# Minibinder replacements against an AsnC/Lrp ligand binding domain protein

The target is a transcription regulator AsnC/Lrp ligand binding domain-containing protein from unclassified Candidatus Altiarchaeales.

Target sequence: MSEQLDEIDRELINQLQNNPEIDIEELRDIINHNLNRRLSISTIYHRKNKLLDNKILRSEYAPDYLKINKATLCFIALKFEGHEENIFQQLREMNNVMEVHAVGGQYDAFLKVRGRDIHEIADLVFQIRTDYPIVKTTEIFFVLKTEKETLSIGI

Starting binder sequence: QNFTLSIRITNDEDGDMRIVFKFRYDDDEEIVKEMNFSKDDDEDEKYERFKEGMEKMLDLAEKYLN

Modelled complex:
């Protein structure tokens, strides 16, 4: 049941997603203003740590993909014919594969992939198809422009 | 203005490979290019021809982005 997240928890989750490095005093002031509350720094600190300890929030660095030479983004749909126990494990272990989803419908897997350029993407695609002949159909969707890419979600 | 750029690779039951490149800019006519390879064709050649096709399609897309 999600009622373990109260209004303070929800505000903390939203604010920390917006500014992960916000100082605790500013965080308290924003929360008190938005919720019309008079919470102490100690309360904010303990609530934030509880969210982290319970793994409701986690901290990860997201690089600027252009600056680390991984700006080429594509989505790859795979259709399997046959059975292969290890294909999802191997996909998860590929460094250029950022997301692997088992999907329903016309395709069996949907991947988010980044690379240096189209040549690195081609290498990945041919490696997958060479290593796993059960991959009958591969469809590659190159992202020509990203309008929004975020892990953040408001609650 | 909208782009579509997709590449579909399919192997048939005999192992023959077909690659279809589709590109469309906004309301223009769709450009379709197709490559076909026998299962017995050299794998390095299939790979090189695939890369050349991708490069040409992205070069085409770049002209519309600039």
């Amino acid at each position: 049941m999600s009622e373990q997240l109260d209004e303070i928890d929800r505000e903390l989750i939203n604010q920390l997603q917006n500014n992960p490095e916000i100082d605790i005093e500013e965080l308290r002031d924003i929360i008190n203003h938005n919720l019309n509350r008079r919470l102490s720094i100690s309360t904010i600190y303990h609530r934030k740590n509880k969210l982290l300890d319970n793994k409701i929030l986690r901290s990860e660095y997201a690089p600027d993909y252009l600056k680390i030479n991984k700006a080429t983004l594509c989505f790859i749909a795979l259709k399997f014919e046959g059975h292969e126990e290890n294909i999802f494990q191997q996909l998860r272990e590929m460094n250029n594969v950022m997301e692997v989803h088992a999907v329903g419908g016309q395709y069996d897997a949907f991947l988010k992939v980044r690379g240096r350029d189209i040549h690195e993407i081609a290498d990945l695609v041919f490696q997958i198809r060479t290593d796993y002949p059960i991959v009958k159909t591969t469809e590659i969707f190159f992202v020509l422009k990203t309008e929004k890419e975020t892990l953040s979600i408001g609650i | 203005q909208n782009f579509t750029l997709s590449i579909r690779i399919t192997n048939d039951e005999d192992g023959d490979m077909r690659i279809v490149f589709k590109f469309r800019y906004d309301d223009d006519e769709e450009i379709v290019k197709e490559m076909n390879f026998s299962k017995d064709d050299d794998e390095d050649e299939k790979y090189e021809r695939f890369k050349e096709g991708m490069e040409k399609m992205l070069d085409l897309a770049e002209k519309y982005l600039n």

All structures and binding effects here are computed rather than measured, and may be mistaken.

## Trial 1

The predicted binding outcome for L5I + I7R + K46S + F50L is a large loss against the template (the best design so far, here the starting binder). In the template, binder Ile7 pairs its backbone with target Ile140 and rests against target Phe142, while binder Phe50 covers target Ala122 and Phe126. The variant cannot be placed reliably on the target. A charge at the nonpolar site of position 7 is a plausible cause, but the other replacements may contribute.

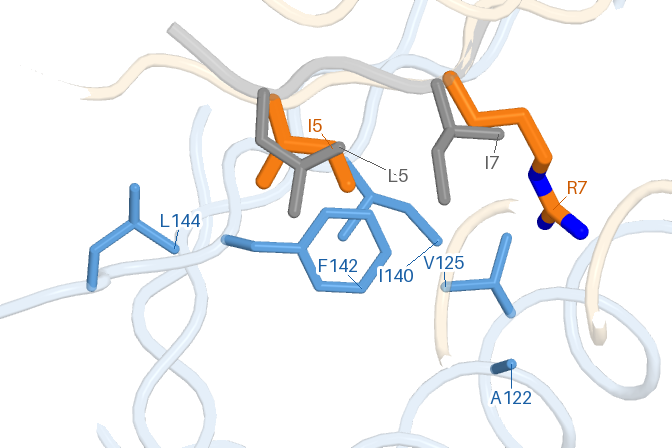
I7R and L5I near target Ile140, Phe142 and Leu144, with old side chains gray, new ones orange and target residues blue. In every panel, a dashed line is a polar contact in that particular model; some don't hold up in repeat predictions, and the text doesn't count them.

## Trial 2

Modelling I7K + K51R suggests far poorer binding to the target. Again, no trustworthy complex emerges. K51R conserves the charge of a helix residue that touches target Ala122 in the template, so suspicion falls on I7K. Like arginine, lysine probably pays heavily for shedding water beside target Ile140 and Phe142.

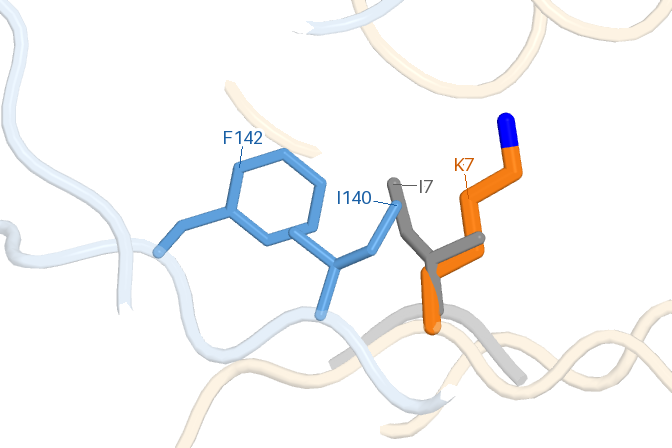
I7K beside target Ile140 and Phe142.

## Trial 3

The T10E + K46I variant shows essentially unchanged predicted binding. Glu10, on the binder's first strand, now leans on target Thr137, and Ile46, on its helix, meets target Phe126. The original residues only graze these partners, but the closer contacts bring no clear benefit, and the template stays.

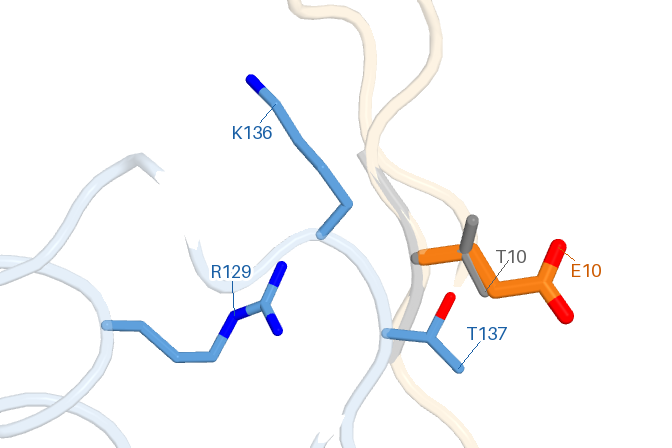
T10E with target Arg129, Lys136 and Thr137.

## Trial 4

With T10S + E55Q, the binder is expected to bind about equally well. Its Ser10 skims target Arg129, Lys136 and Thr137 as threonine does, and its Gln55 keeps the contact with target Ile118. Neither the methyl group at 10 nor the charge at 55 seems important here, and neither replacement is kept.

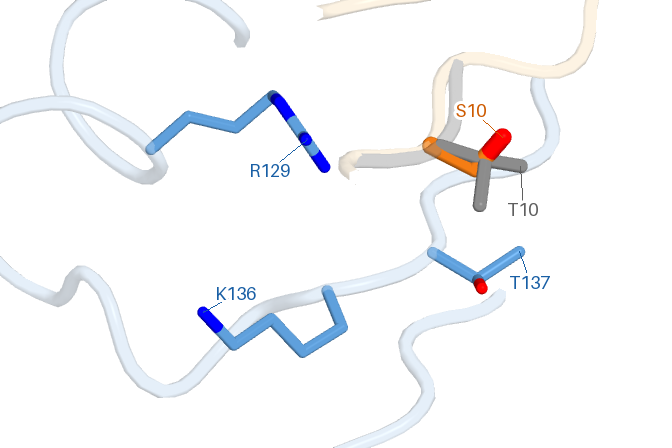
T10S near target Arg129, Lys136 and Thr137.

## Trial 5

Taken together, N11Q + Y47W + F50W + M54L appears to disfavor binding in the model. Binder Gln11 keeps its backbone pairing with target Lys136 but loses the hydrogen bond to target Arg129. On the binder's helix, Trp47 covers the same patch as tyrosine without bonding to target Asp123, Trp50 extends to target Ile140, and Leu54 preserves methionine's contacts. Binder Phe3 also leaves target Leu144. The lost polar bonds may outweigh the added aromatic surface.

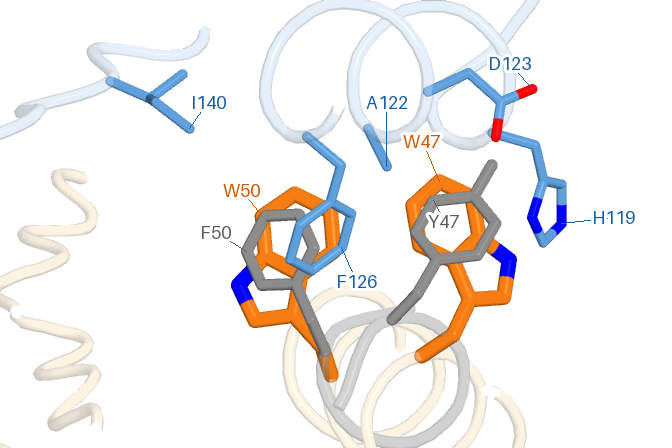
Y47W and F50W among target Ala122, Asp123, Phe126 and Ile140.

## Trial 6

Against the template, the computed outcome for I7L + E13Q + Y47P + L58A is a loss. Binder Leu7 keeps its backbone pairing but shifts its packing from target Phe142 to Ile140. Binder Pro47 retains only target Phe126, Ala58 hardly reaches target Ile118, and Gln13 lies in a loop with no lasting contact. Thinner packing and proline's tendency to disturb helices could explain the loss, which comes despite a new salt bridge from binder Lys51 to target Asp123.

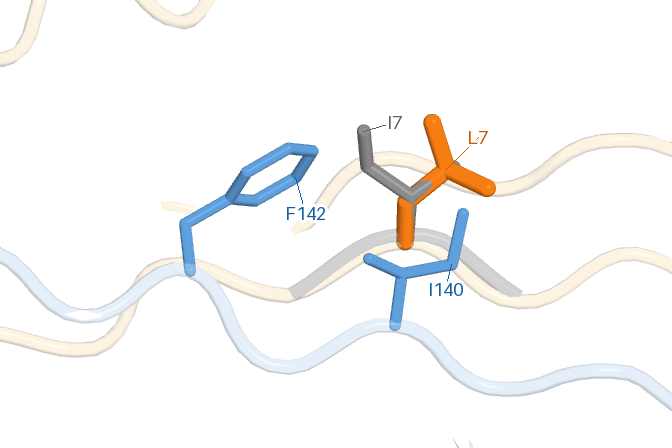
I7L next to target Ile140 and Phe142.

## Trial 7

The prediction for L5K + Y47F points to poorer binding. Binder Phe47 packs like tyrosine but lacks the hydroxyl that bonds to target Asp123. Binder Lys5 meets target Leu144 as Phe3 loses it, and binder Ser6 gains a hydrogen bond to target Glu139. Leaving the aspartate unpartnered or bringing a charge near the leucine could each be costly.

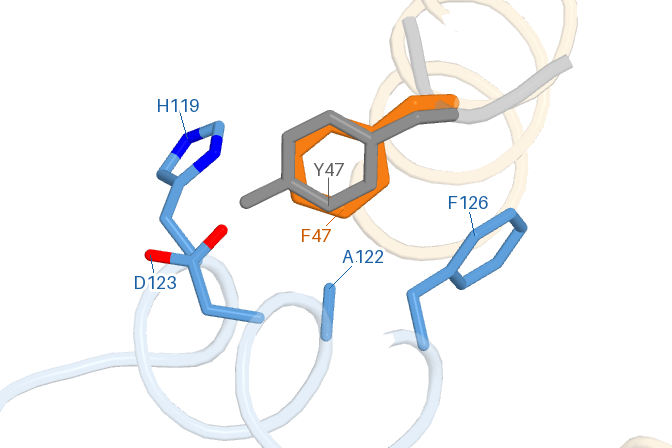
Y47F with target Ala122, Asp123 and Phe126.

## Trial 8

The F3V + R8T + E13K + M54L variant shows about the same modelled binding and is not adopted. Binder Val3 still touches target Leu144, Leu54 still meets target Ile118 and Phe142, and Lys13 has no steady partner. The short Thr8 gives up arginine's packing and its salt bridge to target Glu139, which suggests that this bridge is dispensable.

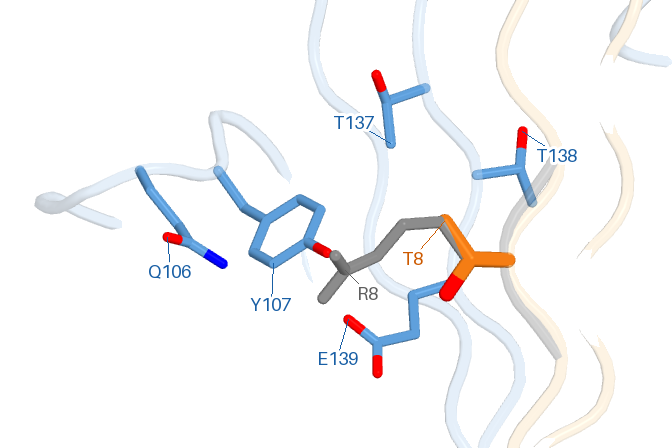
R8T across from target Thr137, Thr138 and Glu139.

## Trial 9

If D12Q + K51E is made, the binder is predicted to bind about as well as before, so the template stands. Binder Glu51 stays against target Ala122 and adds packing and a hydrogen bond to target His119, while position 12 remains unengaged. In this template, where binder Tyr47 bonds to target Asp123, position 51 apparently tolerates either charge.

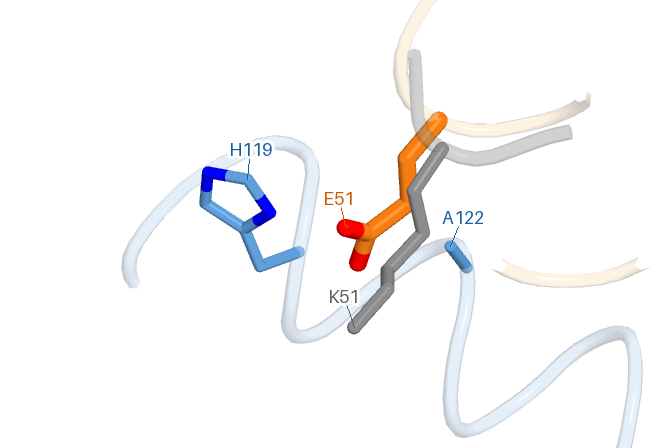
K51E beside target His119 and Ala122.

## Trial 10

As a pair, I9R + Y47F appears to strongly disfavor binding in the model. Binder Ile9 normally lies against target Arg129. Arg9 keeps the backbone pairing with target Thr138 but brings its positive charge close to that arginine, and Phe47 again forfeits the bond to target Asp123. Since Y47F accompanies a smaller loss in trial 7, charge repulsion probably accounts for the extra damage.

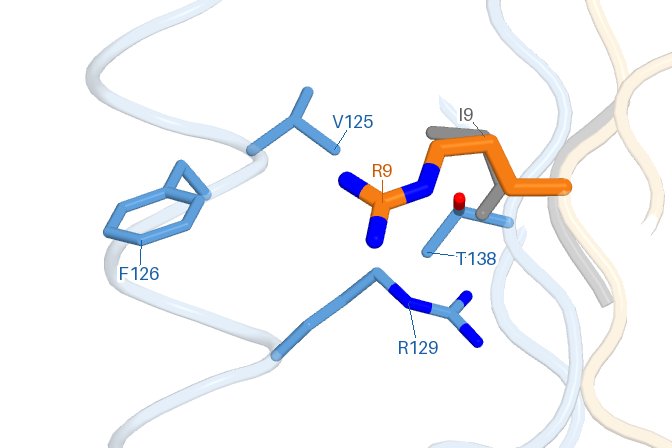
I9R among target Val125, Phe126, Arg129 and Thr138.

## Trial 11

The predicted outcome for I7V + R8Y + N11Y + E55F, relative to the template, is a loss. Binder Val7 touches both target Ile140 and Phe142, Tyr11 keeps a hydrogen bond to target Arg129 while adding packing, and Phe55 extends to target His119. The salt bridge to target Glu139 disappears, as does binder Phe3's contact with target Leu144. Trial 8 tolerates losing that bridge, so the contacts do not readily explain this result.

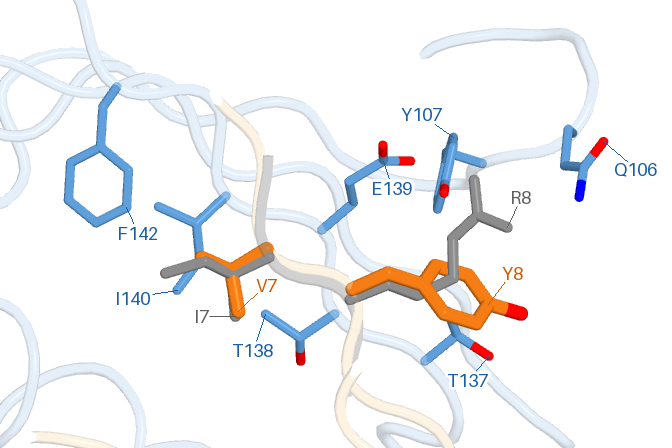
R8Y and I7V along target Thr137, Glu139, Ile140 and Phe142.

## Trial 12

Modelling F3M + L58R suggests little change in binding, and the template is retained. Binder Met3 takes over the contact with target Leu144, and Arg58 the one with target Ile118. Arginine's long hydrocarbon stem may stand in for leucine while its charged tip stays in water.

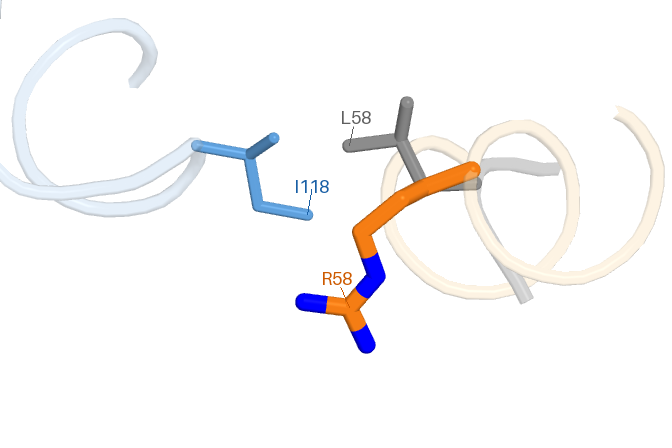
L58R next to target Ile118.

## Trial 13

The T4A + N11T variant shows improved predicted binding and becomes the template. Binder Thr11 keeps asparagine's hydrogen bonds to target Arg129 and the Lys136 backbone, while Ala4 only brushes target Leu144. Binder Leu5 gains a backbone hydrogen bond with target Phe142, although Phe3 and Arg8 lose some packing. The longer strand pairing may help, as may threonine's preference for strands. That same new bond appears in trial 11, however, so it does not guarantee a gain.

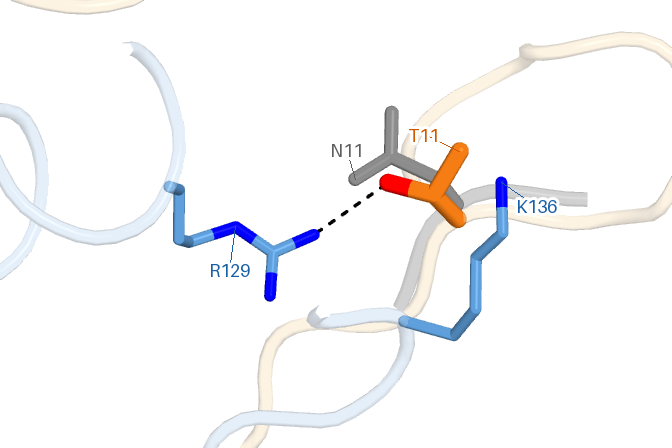
N11T with target Arg129 and Lys136.

## Trial 14

With I7V + Y47L, the binder is expected to bind better, and both replacements enter the template. Binder Val7 preserves isoleucine's contacts with target Ile140 and Phe142. Binder Leu47 still covers target Ala122 and Phe126 but releases target Asp123, which now forms a salt bridge with binder Lys51. This handover may explain why tyrosine can go here, whereas the Phe47 and Trp47 variants leave the aspartate unpartnered. Binder Leu5 also settles against target Leu144.

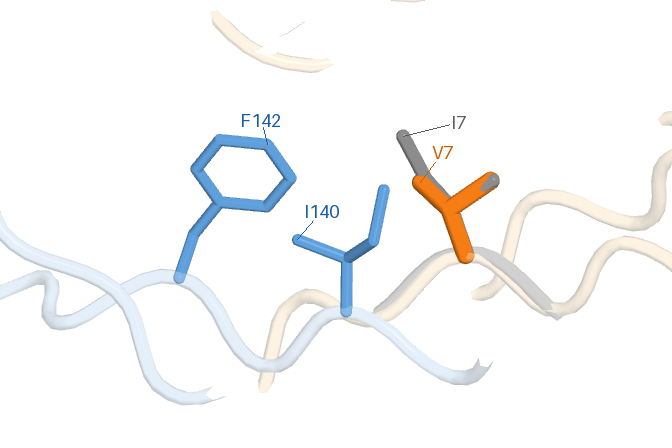
I7V beside target Ile140 and Phe142.

## Trial 15

Taken together, A4L + K51L appears to weaken predicted binding. Binder position 4 has no stable contact before or after. Binder Leu51 touches target Ile118 and His119 but cannot form the salt bridge to target Asp123, and binder Leu5 loses its backbone bond to target Phe142. Lysine plausibly matters more now than in trial 9, because Tyr47 is no longer there to serve the aspartate.

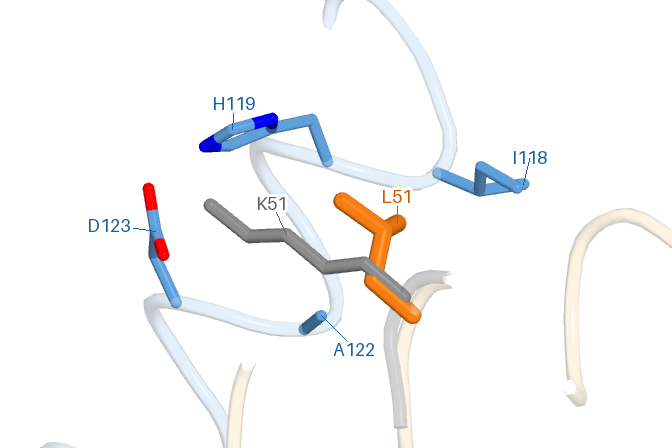
K51L among target Ile118, His119, Ala122 and Asp123.

## Trial 16

The computed binding outcome for R8T + M54L + L58Y + E62M is a gain, making this variant the template. Binder Tyr58 spans target Ile118 and Phe142, where leucine reaches only the former. Binder Ala61 now meets target Leu144, which Met62 lightly touches. The salt bridge to target Glu139 goes, along with binder Glu55's hydrogen bond to target His119. R8T and M54L belong to a neutral set in trial 8, so broader nonpolar coverage near the helix end is the likelier cause.

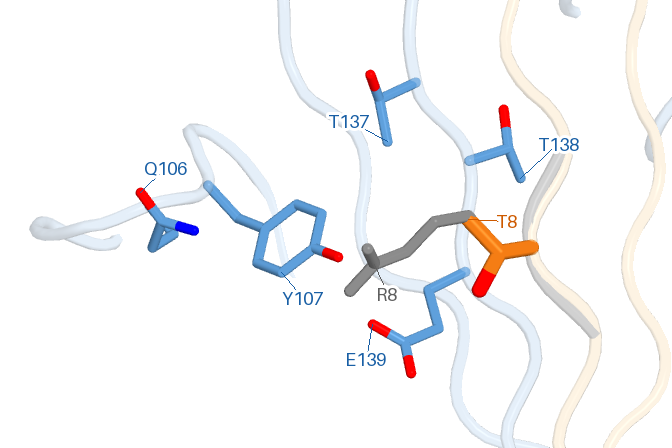
R8T near target Thr137, Thr138 and Glu139.

## Trial 17

The prediction for F3V + E43A suggests essentially unchanged binding, and neither replacement is kept. Binder Val3 and Tyr58 come against target Leu144, while binder Ala43 and Lys46 lose touch with target Phe126. These small gains and losses may cancel.

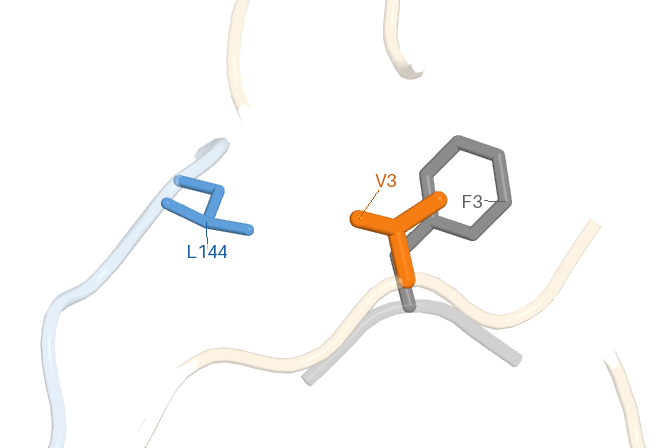
F3V beside target Leu144.

## Final design

The best design is the template from trial 16, carrying T4A + I7V + R8T + N11T + Y47L + M54L + L58Y + E62M. It has a confidently modelled interface and is predicted to bind far better than the starting binder.

Final sequence: QNFALSVTITTDEDGDMRIVFKFRYDDDEEIVKEMNFSKDDDEDEKLERFKEGLEKMYDLAMKYLN

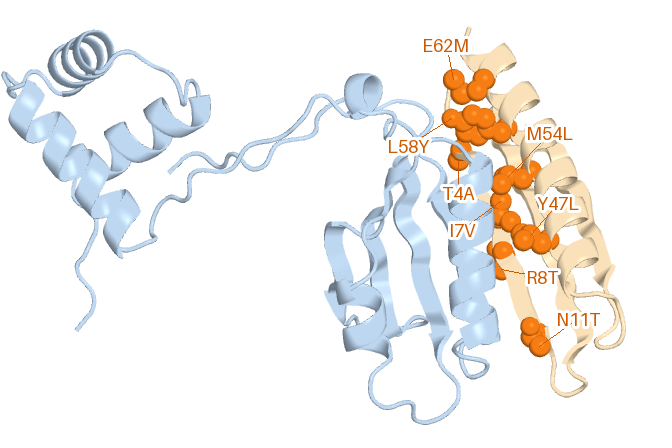
The final complex, with the target pale blue, the binder pale orange and side chains that differ from the start as orange spheres.

## What this target wants from a binder

The predictions favor a binder strand whose positions 5, 7, 9 and 11 pair through the backbone with target Phe142, Ile140, Thr138 and Lys136, respectively. The preferred side chains are nonpolar at 5, 7 and 9 (leucine, valine and isoleucine), with a small polar threonine at 11 bonding to target Arg129.

On the binder's helix, they favor hydrophobic Leu47 and Phe50 over target Ala122 and Phe126, and Leu54 and aromatic Tyr58 over target Ile118 and Phe142. Target Asp123 appears to want a polar partner, supplied by binder Lys51 once Tyr47 is gone. Binder positions 3 and 10 look permissive, and the salt bridge from position 8 looks optional.

Because every trial combines replacements, these preferences are inferences. The predictions argue most strongly against positive charges at binder positions 7 and 9. They also discourage leaving target Asp123 unpartnered, putting proline in the contact helix, or adding bulky rings merely to make more contacts.